# Design review: a nanobody against IdeR

The target was the iron-dependent repressor and activator IdeR from Mycobacterium.

Target sequence: MGPEPGADDANLVRLTELPAGSPVAVVVRQLTEHVQGDIDLITRLKDAGVVPNARVTVETTPGGGVTIVIPGHENVTLPHEMAHAVKVEKV

Starting nanobody, numbered sequentially along the chain: QVQLQESGGGLVQAGGSLRLSCKASGIIVSDNVMTWYRQAPGKERELVALIFISGAPRTVDSVKGRFTISRDNVQNTVYLEMNNLKPEDTAVYYCNAASVDTMAQYWGQGTQVTVSS

The two are predicted to dock like this:
Amino acid sequence: MGPEPGADDANLVRLTELPAGSPVAVVVRQLTEHVQGDIDLITRLKDAGVVPNARVTVETTPGGGVTIVIPGHENVTLPHEMAHAVKVEKV
Amino acid sequence: QVQLQESGGGLVQAGGSLRLSCKASGIIVSDNVMTWYRQAPGKERELVALIFISGAPRTVDSVKGRFTISRDNVQNTVYLEMNNLKPEDTAVYYCNAASVDTMAQYWGQGTQVTVSS
């Protein structure tokens, strides 16, 4: 099986894999299986602008929880278990 | 019980300055993402500025260079310094605290800022 476009996962990291500390800019690429099992979370993320290709600012804490900030939207905070289901690309 | 108490609003002439305060109890401001939102009549509530848990501040472009958010961890208080105020800054300003660990959010009652020309 040849290379598949969706397998560009080598450039993707989970939100929880970002270094804790100062906020960083990333691009949202995928909402994975964990989010798919939580309709209310999916809806909240979409309403906040956390959708594929969104450019966002993320702060990750040492405990693995994250804050996502998007211009023009209210910010979103996610605990570790939910944050790891969001894959992003560093800009 | 978590409470956020905003203060420092009022009537000010265009070009003037105000400093808003958000005194928190029942939470620690440095353990939460603290955000100032505003809502003008007939408009949706919009984010104005936030301070991340790390202490890094962020402001929206429309107030960049005019508004500064800061945090005093000893007094458990967040501030919004607003300079060079314009009539379009007229709104009720709300303090918000958001926990990354629980997704809990807390809101203050709001403080009115009115900027006259």
């Amino acid at each position: 099986m040849g290379p598949e476009p969706g397998a560009d996962d080598a450039n993707l990291v989970r939100l929880t894999e970002l270094p804790a500390g100062s906020p960083v800019a990333v691009v949202v690429r995928q909402l994975t299986e964990h989010v798919q099992g939580d309709i209310d979370l999916i809806t909240r993320l979409k309403d906040a602008g956390v959708v594929p290709n969104a450019r966002v600012t993320v702060e990750t804490t040492p405990g693995g929880g994250v804050t996502i900030v998007i211009p023009g939207h209210e910010n979103v905070t996610l605990p570790h278990e939910m944050a790891h289901a969001v894959k992003v690309e560093k800009v | 019980q978590v409470q956020l108490q905003e203060s420092g609003g009022g009537l000010v002439q265009a070009g003037g300055s105000l400093r808003l305060s958000c005194k928190a109890s029942g939470i620690i401001v440095s353990d939460n993402v603290m955000t100032w939102y505003r809502q003008a009549p007939g408009k949706e509530r919009e984010l104005v500025a936030l301070i991340f848990i790390s202490g890094a501040p962020r402001t929206v472009d429309s107030v960049k260079g005019r508004f500064t958010i800061s945090r005093d961890n000893v007094q458990n208080t967040v501030y919004l310094e607003m300079n060079n105020l314009k009539p379009e800054d007229t709104a009720v300003y709300y303090c918000n605290a958001a926990s990354v660990d629980t997704m809990a959010q807390y809101w203050g009652q709001g403080t009115q800022v009115t900027v006259s020309s």

All structures and binding effects described here were computed, and none was measured.

## Step 1: p.Asp101Asn

The p.Asp101Asn substitution left the nanobody a weaker predicted binder. Asp101, in the binder's CDR3, had only grazed target Pro79, yet with the neutral amide the complex could not be modelled reliably. The lost charge may have mattered, but so faint a contact did not explain the result. The starting design remained the template, the best design so far and the basis for the next step.

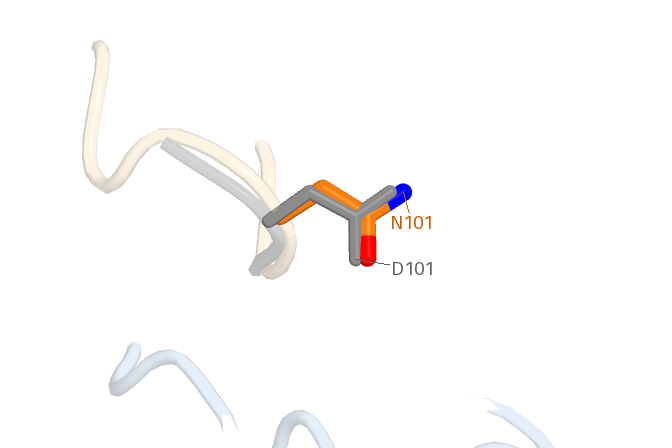
Close-up of p.Asp101Asn, with the old side chain gray and the new one orange; target residues, otherwise blue, are too distant to be drawn. The close-ups each come from a single predicted structure, whose polar contacts are dashed; the discussion ignores those that don't recur across predictions.

## Step 2: p.Ile28Thr

The p.Ile28Thr substitution was predicted to be binding-neutral. Neither isoleucine nor the smaller, more polar threonine kept up a contact with the target from this CDR1 position, which probably explained the indifference. The template kept Ile28.

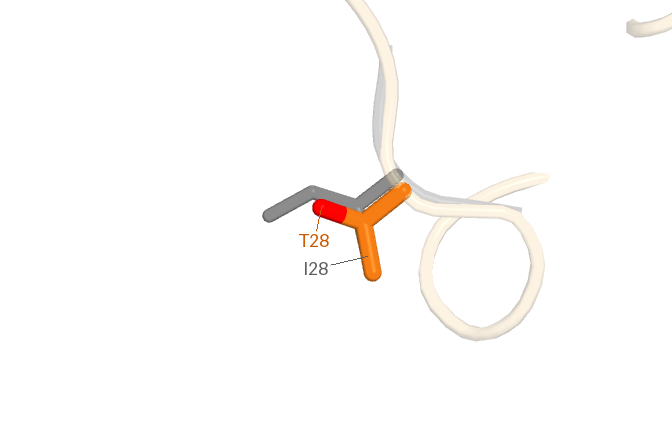
Close-up of p.Ile28Thr, with no target residue near enough to be drawn.

## Step 3: p.Ala56Ser/p.Ala98Ser/p.Ser99Asp

With p.Ala56Ser/p.Ala98Ser/p.Ser99Asp, the binder was expected to bind the target far less readily. In the template, CDR2 Ala56 rested against target Pro23. In CDR3, Ala98 brushed target Thr77, and Ser99 formed a backbone hydrogen bond with that threonine.

The variant added hydroxyls and a negative charge at these sites, and its placement on the target became uncertain. Polar groups can be costly to bury without partners, but no single substitution could be blamed. The set was dropped.

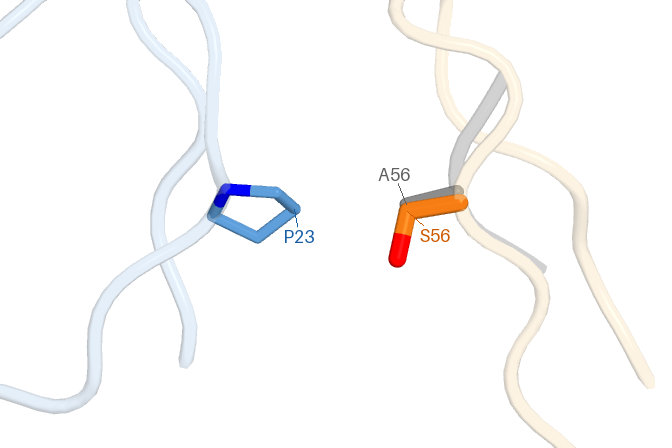
Close-up of p.Ala56Ser beside target Pro23.

## Step 4: p.Val100Thr

In a word, the prediction for p.Val100Thr was neutral. Val100 in CDR3 lay against target Gly65 and Thr77. Threonine kept those contacts and also reached target Val66, while binder Met103 picked up target Leu41. Threonine has nearly the same branched shape as valine, which may be why its hydroxyl was tolerated. The added contacts brought no clear advantage, and Val100 stayed.

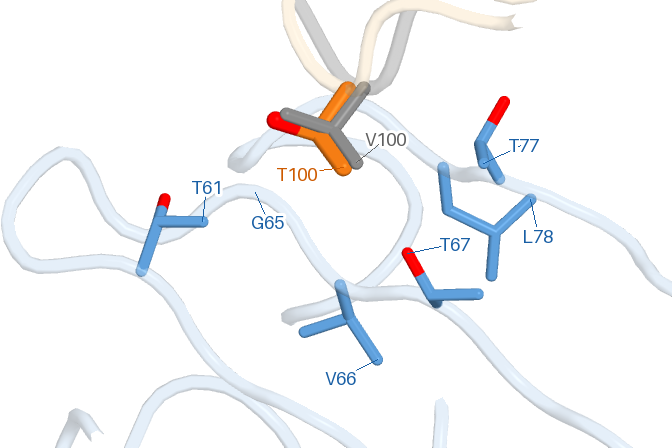
Close-up of p.Val100Thr among target Thr61, Gly65, Val66, Thr67, Thr77 and Leu78.

## Step 5: p.Phe52Leu

The p.Phe52Leu variant's modelled grip on the target was far looser than before. The ring of Phe52, in CDR2, had covered a patch formed by target Pro23, Glu59, Thr67 and Val69. With leucine, no dependable binding arrangement emerged. Since leucine is also hydrophobic, the patch appeared to need the breadth or flatness of the ring. Phe52 was retained.

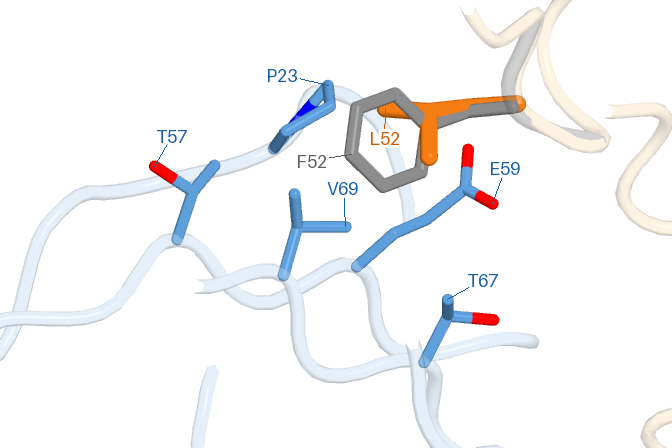
Close-up of p.Phe52Leu, laid onto the template's pose, with target Pro23, Thr57, Glu59, Thr67 and Val69.

## Step 6: p.Ala56Ser/p.Arg58Tyr/p.Ala98Ser

Together, p.Ala56Ser/p.Arg58Tyr/p.Ala98Ser left the nanobody a far stronger predicted binder. In CDR2, Arg58 had only skimmed target Thr57, whereas Tyr58 settled against target Val69. The serines behaved much as the alanines had, with binder Ser56 against target Pro23 and binder Ser98 just reaching target Thr77. Elsewhere, binder Val33 gained contact with target Thr77, and binder Leu50 with target Asn75.

An aromatic ring plausibly suited the nonpolar valine better than a flexible, charged arginine. Both serines had also been present in step 3, which hinted at a role for the tyrosine, but that variant carried Asp99 too, so the comparison isolated nothing. All three substitutions entered the template.

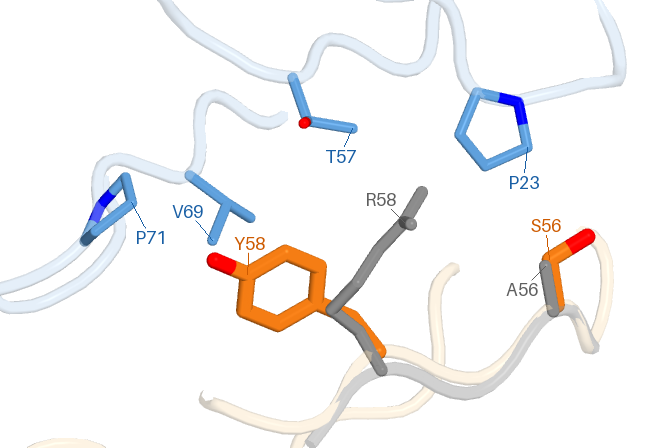
Close-up of p.Arg58Tyr and p.Ala56Ser with target Pro23, Thr57, Val69 and Pro71.

## Step 7: p.Val33Ala/p.Ser99Asp/p.Met103Phe

The p.Val33Ala/p.Ser99Asp/p.Met103Phe combination was computed to be binding-neutral. CDR1 Val33 had leaned on target Thr67 and Thr77, while alanine scarcely reached Thr67. Binder Asp99 lost the backbone hydrogen bond to target Thr77. At CDR3 position 103, phenylalanine kept methionine's contacts with target Leu78 and Pro79, gave up Arg44 and Met82, and added Thr77.

The effects spread: binder Leu47 met target Asn75, binder Val100 exchanged target Gly65 for Thr61, and binder Phe52 lost target Thr67. Gains and losses may have cancelled. The template was unchanged.

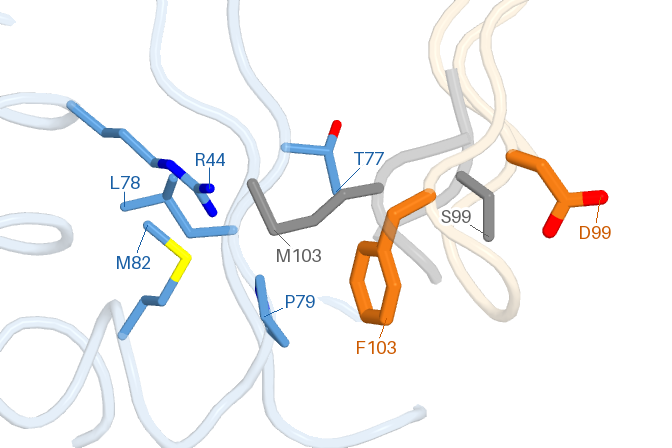
Close-up of p.Met103Phe and p.Ser99Asp with target Arg44, Thr77, Leu78, Pro79 and Met82.

## Step 8: p.Asn32Tyr/p.Ser56Ala/p.Ser99Asp

Carrying p.Asn32Tyr/p.Ser56Ala/p.Ser99Asp, the binder was predicted to bind about as before. CDR1 position 32 made no lasting contact as either residue, and binder Ala56 sat against target Pro23 just as serine had. Binder Asp99 again lost the backbone hydrogen bond, keeping only a glancing contact with target Thr77. Binder Val33 also lost that threonine, while binder Val100 gained target Val66.

Asp99 had now been tolerated twice, so the large loss in step 3 probably depended on its sequence context, which included binder Arg58. None of these substitutions was kept.

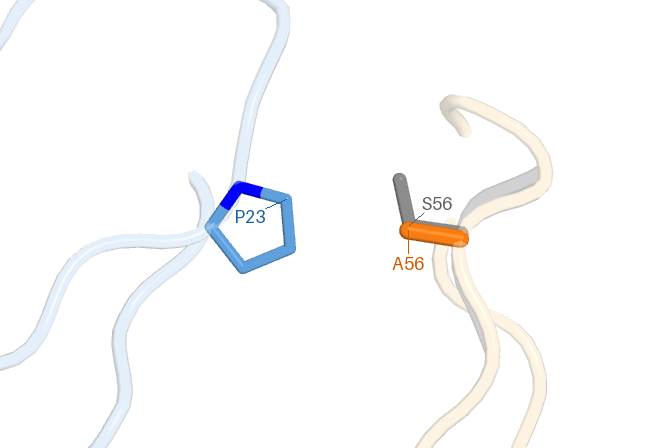
Close-up of p.Ser56Ala beside target Pro23.

## Step 9: p.Leu50Gly

The one-word verdict on the predicted binding of p.Leu50Gly was worse. CDR2 Leu50 had lain across target Val69 and Asn75, and glycine, lacking a side chain, held neither. A hydrogen bond from binder framework Tyr37 to target Asn75 disappeared as well. The leucine therefore seemed both to fill space and to support the neighbouring polar contacts. It stayed in the template.

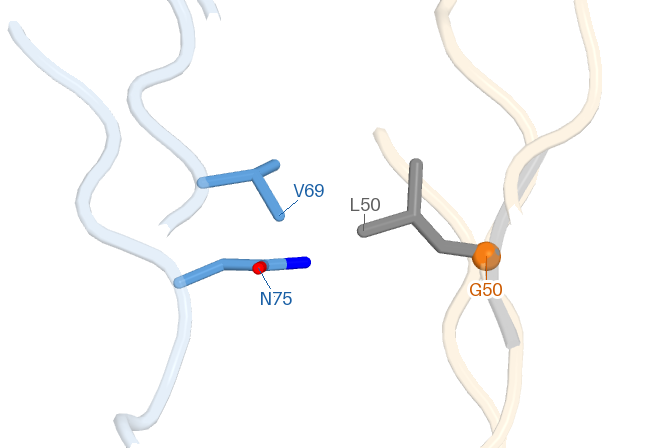
Close-up of p.Leu50Gly with target Val69 and Asn75.

## Step 10: p.Val100Pro

The p.Val100Pro variant's computed grip was about as tight as before. Proline preserved this CDR3 position's contacts with target Gly65 and Thr77 and added Val66. Binder Val33 lost its contact with target Thr77, binder Ser99 its backbone hydrogen bond to the same residue, and binder Met103 its contact with target Arg44. Taken with step 4, this suggested that the site accepted various compact side chains, even with some rearrangement nearby. The template kept valine.

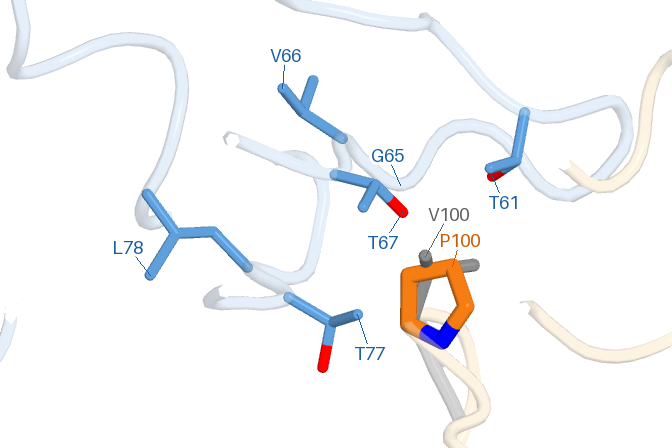
Close-up of p.Val100Pro among target Thr61, Gly65, Val66, Thr67, Thr77 and Leu78.

## Step 11: p.Ile53Ala/p.Ser54Thr/p.Ser98Trp

The p.Ile53Ala/p.Ser54Thr/p.Ser98Trp set left the nanobody a far weaker predicted binder. CDR2 Ile53 and Ser54 had both made backbone hydrogen bonds to target Glu59. The serine's side chain also bonded to that glutamate, and the isoleucine touched target Thr61. CDR3 Ser98 had been in marginal contact with target Thr77.

The variant could not be placed with any certainty. A branched threonine might have disturbed the bonding to the glutamate, alanine removed packing surface, and tryptophan might have crowded the target, but these effects could not be separated. The template stood.

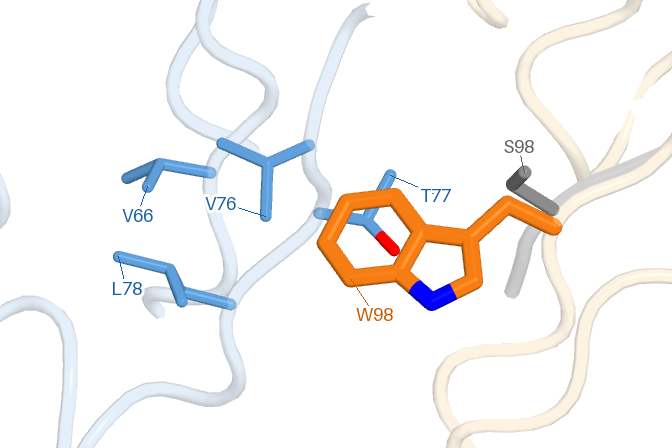
Close-up of p.Ser98Trp, laid onto the template's pose, with target Val66, Val76, Thr77 and Leu78.

## Step 12: p.Phe52Leu

On the current template, p.Phe52Leu was a large loss for predicted binding. Binder Phe52 still spanned target Pro23, Glu59, Thr67 and Val69, and leucine again gave no trustworthy complex. The substitutions adopted in step 6, including the nearby aromatic Tyr58, evidently could not make up for the missing ring. Phenylalanine stayed.

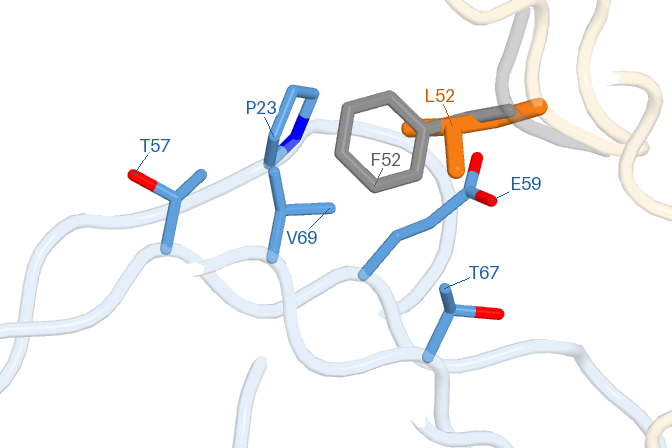
Close-up of p.Phe52Leu with target Pro23, Thr57, Glu59, Thr67 and Val69.

## Step 13: p.Leu50Ile/p.Ser54Val/p.Ser56Gly

With p.Leu50Ile/p.Ser54Val/p.Ser56Gly, the binder was expected to engage the target far less readily. All three lay in CDR2, where Leu50 had contacted target Val69 and Asn75, Ser54 had hydrogen-bonded to target Glu59, and Ser56 had met target Pro23.

Valine removed the hydroxyl that served the glutamate, isoleucine moved a branch closer to the backbone, and glycine may have loosened the loop. With the variant's position unresolved, any of these could have contributed. None was carried forward.

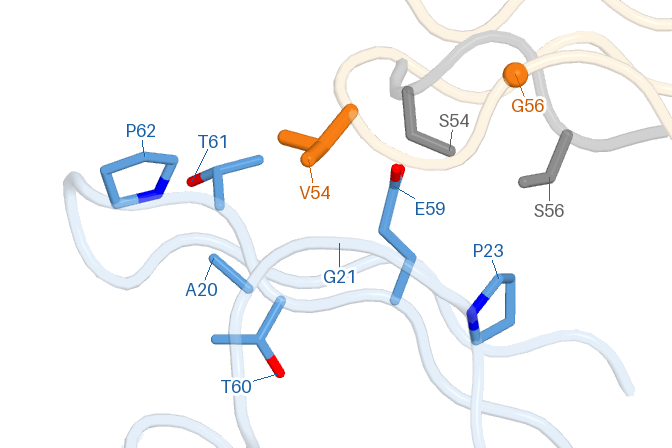
Close-up of p.Ser54Val and p.Ser56Gly with target residues including Gly21, Pro23, Glu59 and Thr61.

## Step 14: p.Leu50Ile/p.Phe52Lys/p.Val100Leu

Put briefly, the prediction for p.Leu50Ile/p.Phe52Lys/p.Val100Leu was far worse. Binder Leu50 and Phe52 had shared target Val69, while binder Val100 lay against target Gly65 and Thr77. No reliable contacts could be assigned afterwards. Replacing the ring with a charged lysine was a likely cause, given steps 5 and 12, although the other substitutions were not tested alone. The template was retained.

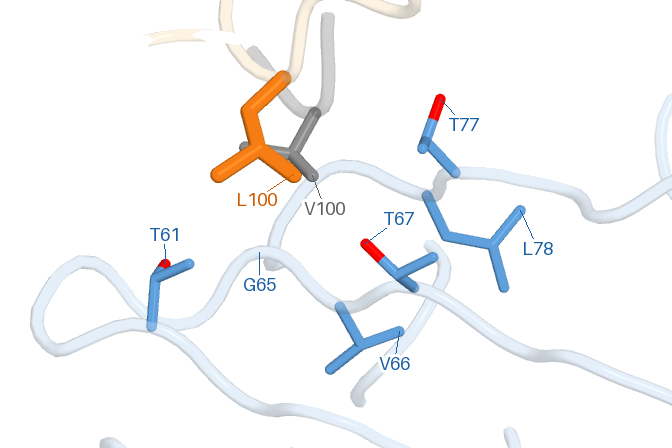
Close-up of p.Val100Leu, laid onto the template's pose, with target Thr61, Gly65, Val66, Thr67, Thr77 and Leu78.

## Step 15: p.Val33Phe/p.Phe52Ala/p.Tyr58Glu

The modelled grip of the p.Val33Phe/p.Phe52Ala/p.Tyr58Glu variant was far looser than the template's. The binder lost the rings of Phe52 and Tyr58, which had met target Val69, and acquired a carboxylate near that nonpolar residue. It also gained bulk where its Val33 had fitted against target Thr67 and Thr77. No convincing complex formed in the model, and lost packing, misplaced charge and crowding were all possible reasons. The set was discarded.

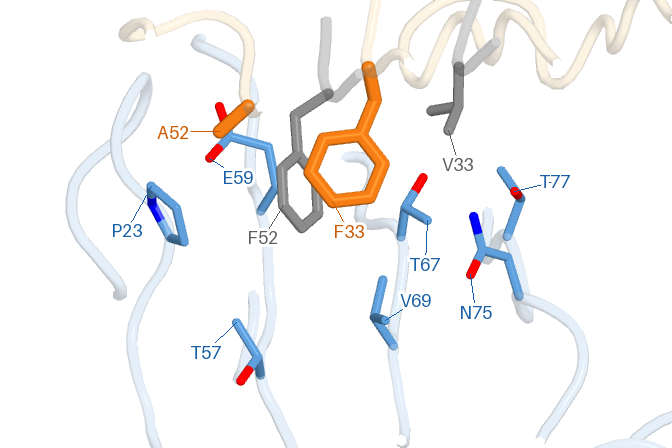
Close-up of p.Phe52Ala and p.Val33Phe with target residues including Pro23, Glu59, Thr67, Val69 and Thr77.

## Step 16: p.Phe52Asn

The p.Phe52Asn substitution left the nanobody a much weaker binder in the prediction. A short polar amide replaced the ring that had covered target Pro23, Glu59, Thr67 and Val69, and the binding geometry became uncertain. Although the patch includes polar residues, hydrogen-bonding capacity apparently could not replace broad packing. The template kept Phe52.

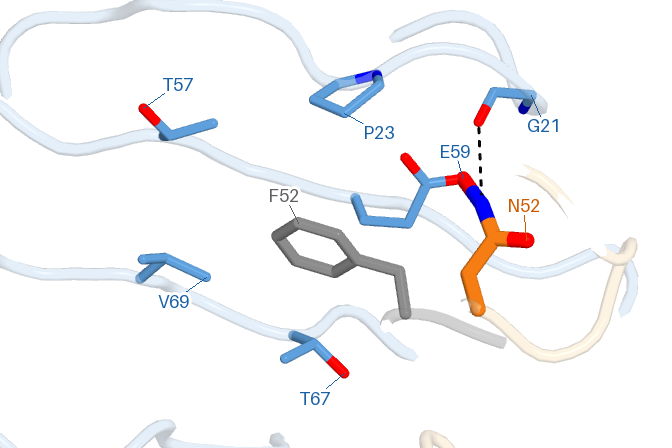
Close-up of p.Phe52Asn with target Gly21, Pro23, Thr57, Glu59, Thr67 and Val69.

## Step 17: p.Val33Ala

On its own, p.Val33Ala was a gain for predicted binding. The smaller CDR1 residue kept contact with target Thr67 but released Thr77, which now formed a hydrogen bond with binder Ser98. Binder Leu47 also gained contact with target Asn75, and binder Ser54 with target Gly21.

Trimming the valine may have made room for the serine hydroxyl and let the surfaces settle together. The same substitution had been part of the neutral set in step 7, which suggested that p.Ser99Asp, p.Met103Phe or both had masked its benefit. Ala33 entered the template.

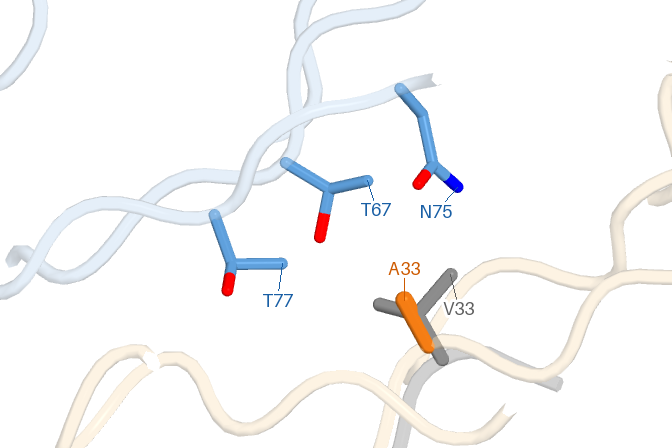
Close-up of p.Val33Ala with target Thr67, Asn75 and Thr77.

## Step 18: p.Phe52Pro

With p.Phe52Pro, the binder was predicted to bind far less readily. In the new template, Phe52 reached target Thr57 as well as Pro23, Glu59, Thr67 and Val69. The proline variant had no well-defined placement. Its small ring probably could not cover that surface, and its constrained backbone may also have distorted CDR2. The substitution was not adopted.

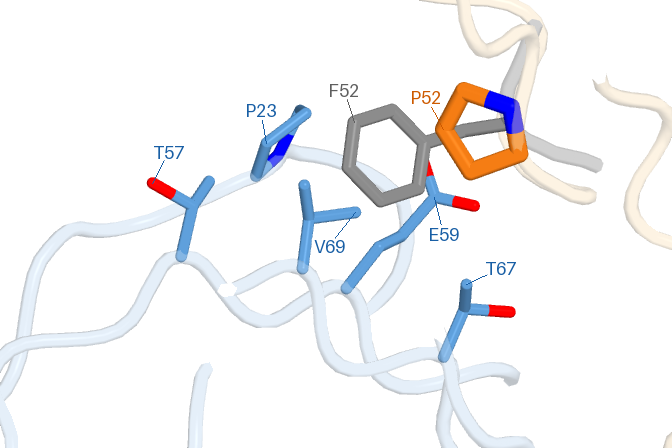
Close-up of p.Phe52Pro, laid onto the template's pose, with target Pro23, Thr57, Glu59, Thr67 and Val69.

## The final design

The best design was the template from step 17, carrying p.Val33Ala/p.Ala56Ser/p.Arg58Tyr/p.Ala98Ser. Its predicted binding was far better than the starting nanobody's, and its interface was modelled with confidence.

Final sequence: QVQLQESGGGLVQAGGSLRLSCKASGIIVSDNAMTWYRQAPGKERELVALIFISGSPYTVDSVKGRFTISRDNVQNTVYLEMNNLKPEDTAVYYCNASSVDTMAQYWGQGTQVTVSS

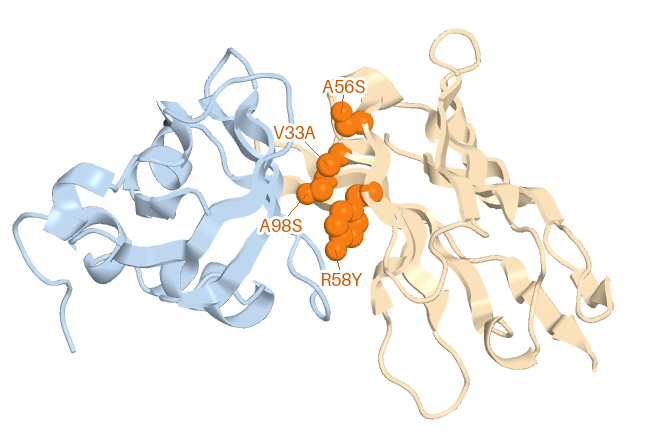
The whole final complex, with the target pale blue, the binder pale orange and the side chains that differ from the start as orange spheres.

## What the target wanted from a binder

The predictions most clearly favored phenylalanine at binder position 52, spread over target Pro23, Thr57, Glu59, Thr67 and Val69. Beside it, they favored hydrophobic Leu50 and, as part of a joint change, aromatic Tyr58, both against target Val69. Binder Ile53 and Ser54 held target Glu59 through the backbone and a small hydroxyl side chain.

Near target Thr67 and Thr77, small binder residues were favored: alanine at 33, with a hydrogen-bonding serine at 98. Binder position 100 accepted valine, threonine or proline, and Met103 extended across target Arg44, Leu78, Pro79 and Met82. Binder Thr35, Tyr37 and Leu47 engaged target Asn75, and binder Arg45 formed a salt bridge with target Glu74, although these four positions were never varied.

The predictions argued against replacing binder Phe52 with leucine, asparagine or proline, or removing the side chain of Leu50. On weaker evidence, drawn only from combined substitutions, they also disfavored branched residues at binder position 54, large aromatics at 33 or 98, and a negative charge at 58.